Designing a minibinder for a Corynebacterium pentapeptide repeat protein

A lone tryptophan sits in the loops near the start of this target, a pentapeptide repeat-containing protein from Corynebacterium, possibly just one domain of it. Around it run stretches rich in proline, leucine and phenylalanine. Facing them is a helical minibinder of 74 residues. Every structure and binding effect here is a computer prediction, with nothing measured.

Target: MFTPDTPTTNSSTDKPDPSIPELPFKDFDLKEQNLSGLWLNCANFSGANLEGADLSNAVLIKAKFNGANLKNADLRYANLELAQLGGADLRNADLREANLLGTPTDLSTFENANLQGTILPEDNLALTQQQKQHLQDLGAIFAKKEDTEP

Starting binder: MSEVLKRYKEVLAKIKAKNEGVSEDNPYYKELLEFAEELLEEFESGEVSEESLDYYGTNFENGIIDFFDKLVSQ

At the outset, binder helix 2 lies along the target's Pro21 to Pro24, helix 3 meets its Trp39, and helix 4 covers a greasy patch around its Phe25. Each round makes swaps in the current lead, the best binder so far, and is judged against it.

Round 1. Changing valine 4 to alanine and phenylalanine 67 to leucine gives a predicted gain, and both swaps carry forward. Position 4, in helix 1, has no lasting target contact either way. In helix 4, Phe67 spans the target's Phe25, Leu30, Gln33, Leu35 and Leu38, while Leu67 keeps only Phe25 and Leu35. Leucine suits an oily patch, but the shrinking footprint doesn't explain the gain.

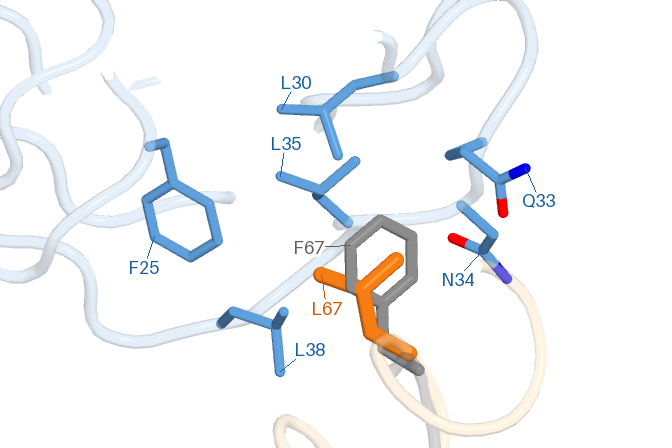
Phenylalanine 67 to leucine near target Phe25, Leu30 and Leu35, with the old side chain gray, the new one orange and target residues blue. Here and below, any dashes link polar atoms that lie close in one sampled model; only those that persist from model to model count as bonds in the text.

Round 2. Phenylalanine 35 to methionine, with isoleucine 64 to leucine, is expected to reduce affinity sharply. In helix 2, Phe35 covers the target's Pro21, Glu22, Leu23 and Pro24, while Ile64 in helix 4 only grazes its Leu38 and Leu40. The variant cannot be placed reliably. Aromatic rings stack well on prolines, so flexible methionine may be a poor substitute.

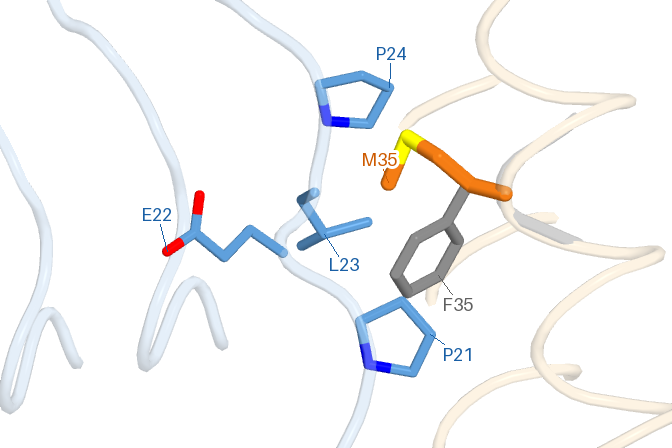
Phenylalanine 35 to methionine, overlaid on the earlier pose beside target Pro21 to Pro24.

Round 3. Glutamate 42 to threonine and serine 52 to threonine leave predicted affinity about level. Position 42, in helix 2, shifts from the target's Pro21 to its Ser19. In helix 3, Thr52 reaches target Ile20 and Trp39, where serine had no regular partner. Binder Tyr56 also gains a hydrogen bond to the backbone of target Asn41, yet the lead stands.

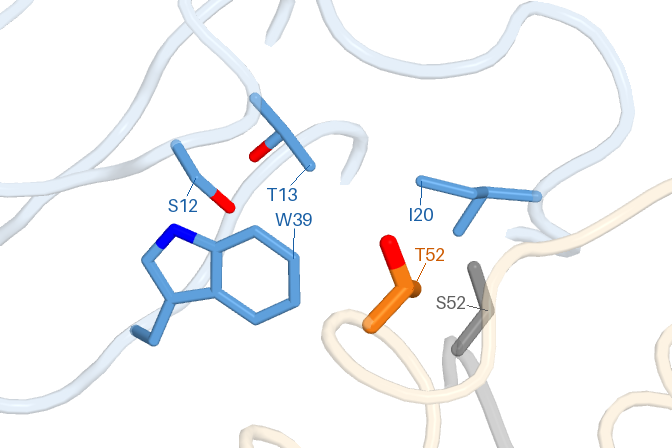
Serine 52 to threonine, with target Ile20 and Trp39.

Round 4. Aspartate 54 to glutamate and tyrosine 55 to glutamate, both in helix 3, make no real difference to predicted binding. Position 54 stays clear of the target, and Glu55 rests against the target's Trp39 as tyrosine does. That contact apparently needs no ring on the binder's side.

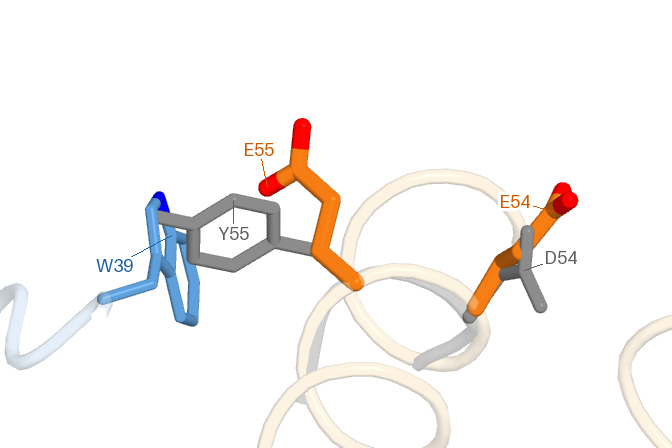
Tyrosine 55 to glutamate and aspartate 54 to glutamate near target Trp39, with the old binder overlaid on the new pose.

Round 5. Tyrosine 56 to phenylalanine and leucine 67 to lysine bring a large predicted loss. In the lead, Tyr56 of helix 3 touches the target's Ile20 and Leu23, and Leu67 its Phe25 and Leu35. No dependable pose remains. Putting a charge on that greasy patch is a likely cost, though the missing hydroxyl could matter too.

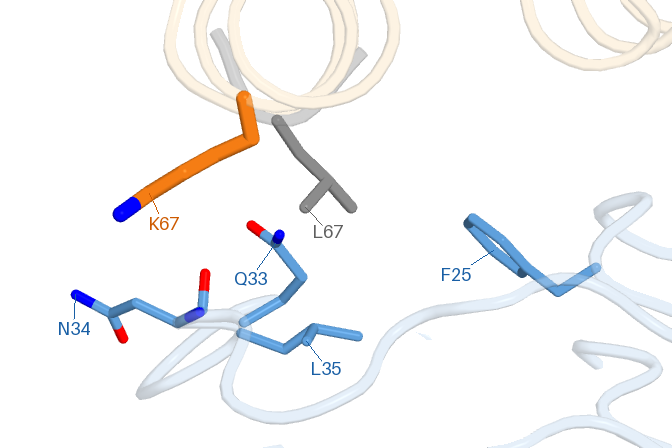
Leucine 67 to lysine, overlaid on the earlier pose near target Phe25 and Leu35.

Round 6. With serine 52 to threonine and leucine 67 to phenylalanine, predicted affinity holds steady. Thr52 picks up the target's Ile20, and Phe67 regains its Leu30, Gln33 and Leu38. Either hydrophobic side chain seems acceptable at 67, which cautions against crediting leucine alone for round 1.

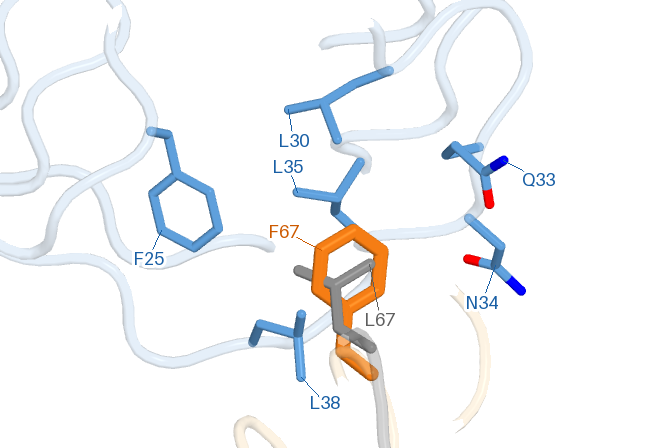
Leucine 67 to phenylalanine among target Phe25, Leu30, Gln33, Leu35 and Leu38.

Round 7. Serine 52 to histidine, paired with isoleucine 64 to leucine, is predicted to be neutral. His52 only brushes the target's Ile20, while Leu64 settles against its Leu23, keeping nonpolar against nonpolar. Since leucine is tolerated here, suspicion for round 2 falls mainly on the loss of binder Phe35.

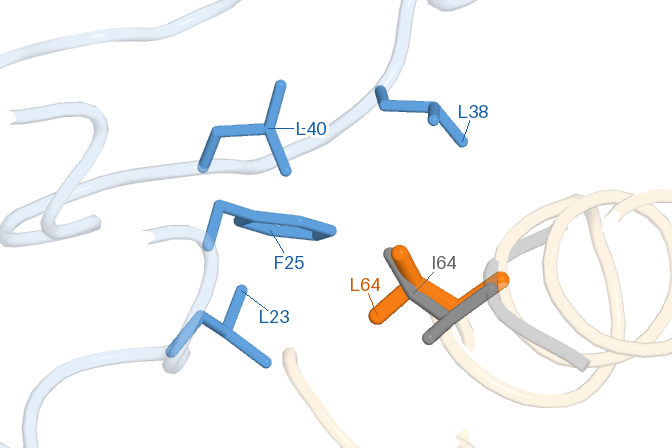
Isoleucine 64 to leucine, with target Leu23, Phe25, Leu38 and Leu40.

Round 8. Glutamate 42 to aspartate and leucine 67 to threonine are expected to reduce affinity. The lead's Glu42 leans on target Pro21 and its Leu67 on target Phe25 and Leu35, but the variant's placement is uncertain. Threonine may be too short and polar for the patch, although the shorter acid at 42 could share the blame.

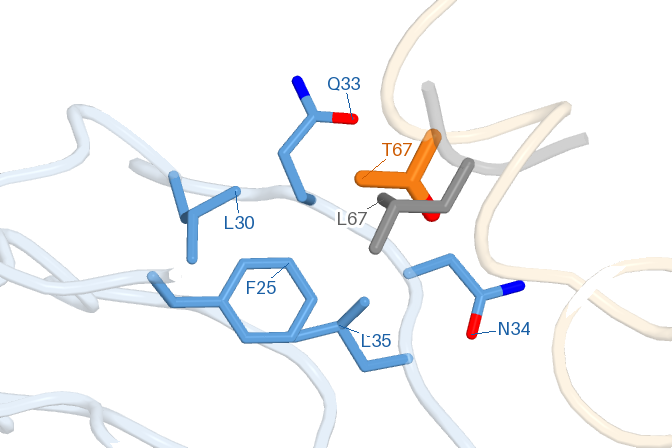
Leucine 67 to threonine near target Phe25, Leu30 and Leu35.

Round 9. Tyrosine 55 to arginine and asparagine 59 to serine produce a large predicted gain and become part of the current lead. Both helix 3 positions still touch the target's Trp39, and Ser59 keeps asparagine's hydrogen bond to its backbone. Binder Tyr56 now meets Trp39 too and bonds to the target's Asn41 backbone, while binder Ile64 closes on target Leu40. Arginine can form a cation–π interaction with tryptophan, and small serine may let the helix sit closer, but neither swap is isolated. The same Tyr56 contacts appear in rounds 3 and 4 without benefit.

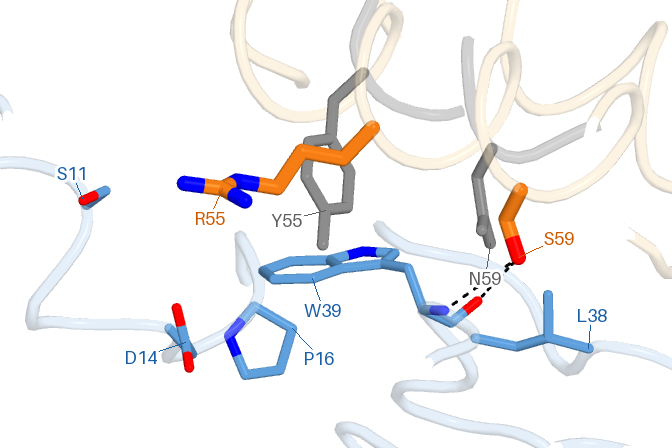
Tyrosine 55 to arginine and asparagine 59 to serine, with target Leu38 and Trp39.

Round 10. Glutamate 42 to asparagine and phenylalanine 68 to methionine are expected to enhance affinity, and both are kept. Glu42 by now rests on the target's Ser19, and Asn42 adds a hydrogen bond to that residue's backbone, something an amide can donate and a carboxylate cannot. In helix 4, Met68 retains the old ring's contacts with target Phe25 and Phe28, though binder Leu67 leaves Phe25. The new bond is a plausible contributor.

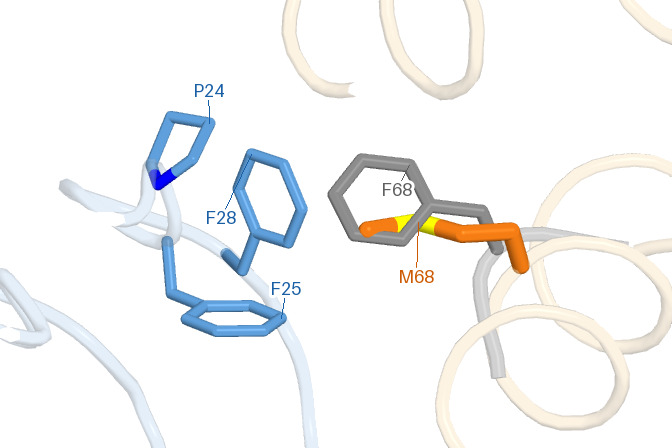
Phenylalanine 68 to methionine beside target Phe25 and Phe28.

Round 11. Predicted binding hardly moves with valine 11 to isoleucine and glutamate 31 to aspartate. Position 11, in helix 1, stays out of the interface. In helix 2, Asp31 touches the target's Pro24 just as glutamate does, so the shorter acid seems long enough.

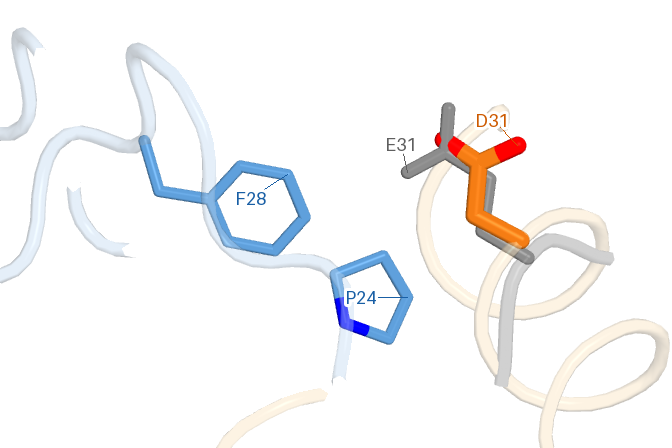
Glutamate 31 to aspartate, with target Pro24 and Phe28.

Round 12. Tyrosine 28 to tryptophan and arginine 55 to phenylalanine cause a steep predicted loss. Trp28, in helix 2, still meets the target's Phe28, but Phe55 abandons target Trp39 for Asn41. Binder Glu31 and Phe35 lose target Pro24, and binder Val48 loses target Ile20. The binder appears to shift, whether from extra bulk at 28 or the missing arginine.

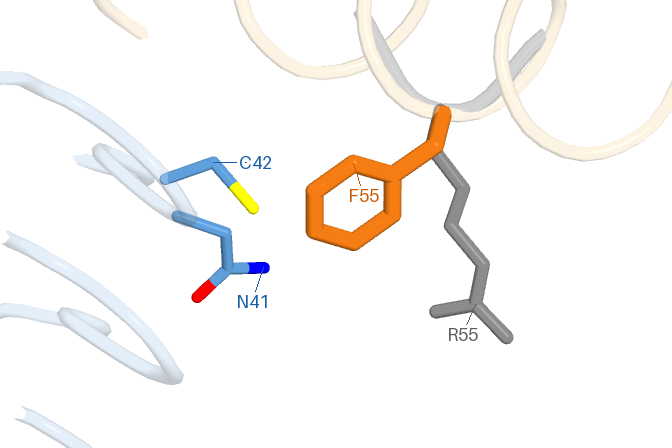
Arginine 55 to phenylalanine near target Asn41 and Cys42, with the old binder overlaid on the new pose.

Round 13. Glutamate 31 to aspartate returns alongside serine 52 to glutamate, for essentially no predicted change. Asp31 again holds the target's Pro24. In the current lead, Ser52 and the loop residue Ser49 hydrogen-bond to target Asp17. Those bonds vanish, and Glu52 merely skims target Pro18 and Ile20, suggesting that the bonds contribute little.

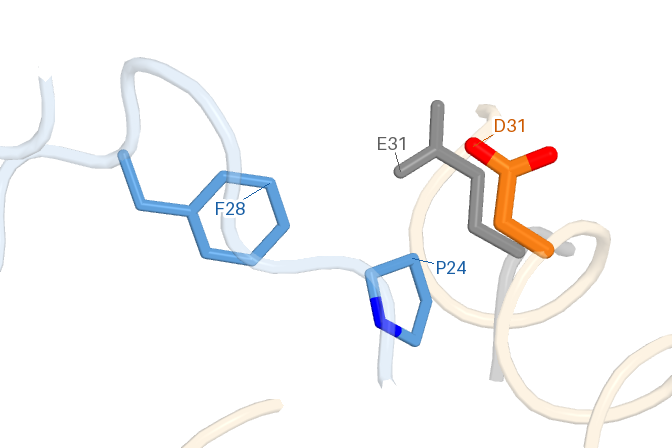
Glutamate 31 to aspartate next to target Pro24 and Phe28.

Round 14. Arginine 55 to tryptophan, together with leucine 67 to arginine, is expected to weaken binding greatly. The lead has Arg55 on the target's Trp39 and Leu67 on its Leu30, Gln33 and Leu35, whereas the variant finds no trustworthy pose. As in round 5, charge at 67 looks unwelcome, but replacing Arg55 may also hurt.

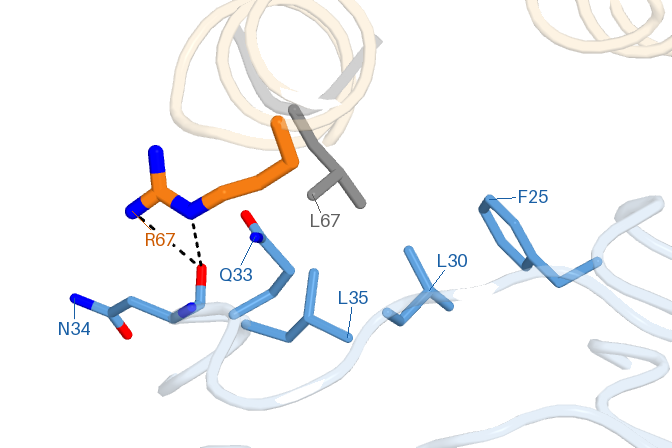
Leucine 67 to arginine among target Phe25, Leu30, Gln33 and Leu35.

Round 15. Glutamate 31 to isoleucine and glutamate 47 to aspartate lead to a heavy predicted loss. Ile31 still touches the target's Pro24, and loop position 47 remains at the fringe, near target Asp17 and Ser19. Elsewhere, binder Phe35 loses target Pro24, Tyr56 loosens against target Asn41, and Met68 loses target Phe28. Branched isoleucine may disturb how helix 2 sits, though the contacts don't single out either swap.

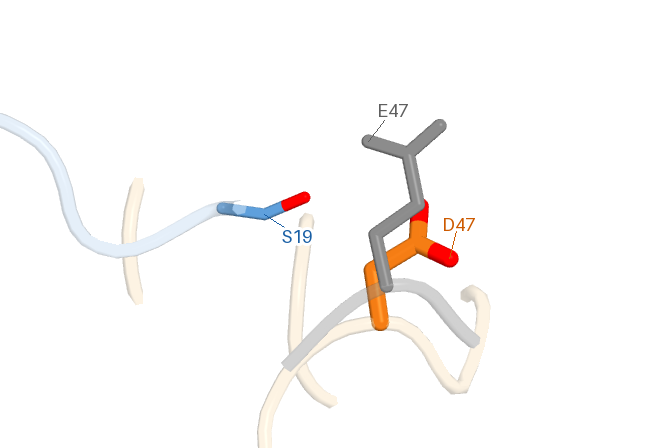
Glutamate 47 to aspartate near target Ser19.

Round 16. For valine 48 to arginine and asparagine 62 to tryptophan, the prediction is much weaker binding. Val48, in the loop before helix 3, nestles against the target's Ser19 and Ile20, while Asn62, in that helix, scarcely reaches its Leu38. Both replacements are far bulkier, and crowding could be why no convincing complex emerges.

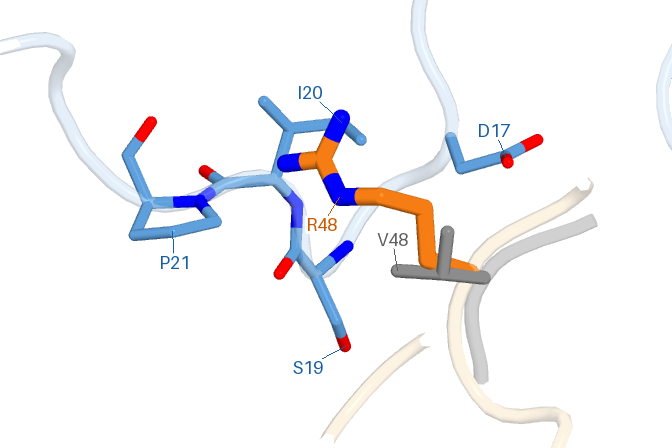
Valine 48 to arginine, overlaid on the earlier pose along target Asp17, Ser19, Ile20 and Pro21.

Round 17. Glutamate 31 to glutamine and isoleucine 64 to arginine are expected to cut affinity severely. The lead's Glu31 lies on target Pro24 and its Ile64 on target Leu40, but the variant has no reliable pose. Arginine facing leucines is the likelier culprit, although losing the acid at 31 is also common to round 15.

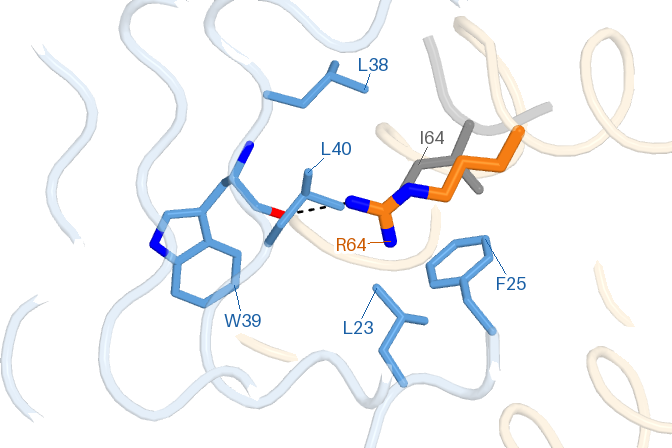
Isoleucine 64 to arginine near target Leu23, Leu38 and Leu40.

Round 18. Phenylalanine 35 to tyrosine and serine 59 to leucine yield a large predicted loss. Tyr35 still covers the target's Pro21 to Pro24 and adds a hydrogen bond to the Pro21 backbone. Leu59 touches target Trp39, but its side chain cannot bond to that backbone. Binder Asn42 and Val48 also slip from target Ser19 and Ile20, respectively. The bond lost at 59 may matter more than the one gained at 35.

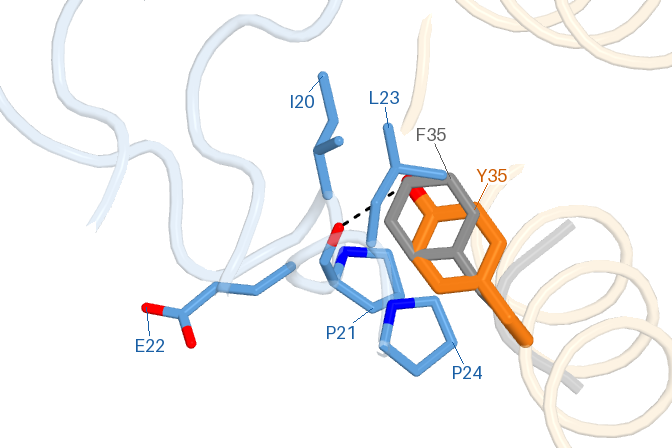
Phenylalanine 35 to tyrosine along target Ile20 to Pro24.

The best design overall is the one from round 10, carrying Ala4, Asn42, Arg55, Ser59, Leu67 and Met68. Its interface is modelled with confidence, and it is predicted to bind far better than the starting binder.

Final binder: MSEALKRYKEVLAKIKAKNEGVSEDNPYYKELLEFAEELLENFESGEVSEESLDRYGTSFENGIIDLMDKLVSQ

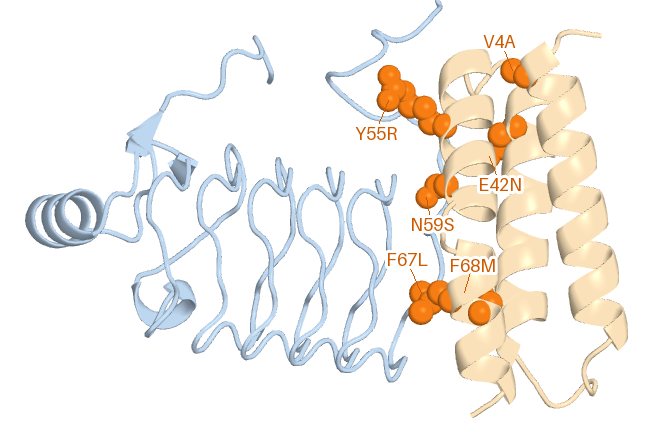
The final complex, with the target pale blue, the binder pale orange and side chains that differ from the start as orange spheres.

So what does this target want? Every round pairs its swaps, so single positions are judged by inference. At the target's Trp39, the predictions favor binder Arg55 with Ser59, a small side chain that bonds to the backbone, and Tyr56 alongside reaching target Asn41. Along the target's Ser19 to Pro24, they favor phenylalanine at binder position 35, an acid at 31, asparagine at 42 and compact valine at 48. On the greasy surface formed by target Phe25, Phe28, Leu30, Leu35 and Leu40, they favor hydrophobic side chains: isoleucine or leucine at 64, leucine or phenylalanine at 67, and methionine at 68, with binder Tyr28 and Leu71 nearby.

The predictions argue against charge at binder positions 64 and 67, threonine at 67, extra bulk at 28, 48 or 62, trading Arg55 for an aromatic ring, and giving up the hydrogen bond at 59. Position 52 tolerates varied side chains, and added contacts alone are no promise of a predicted gain.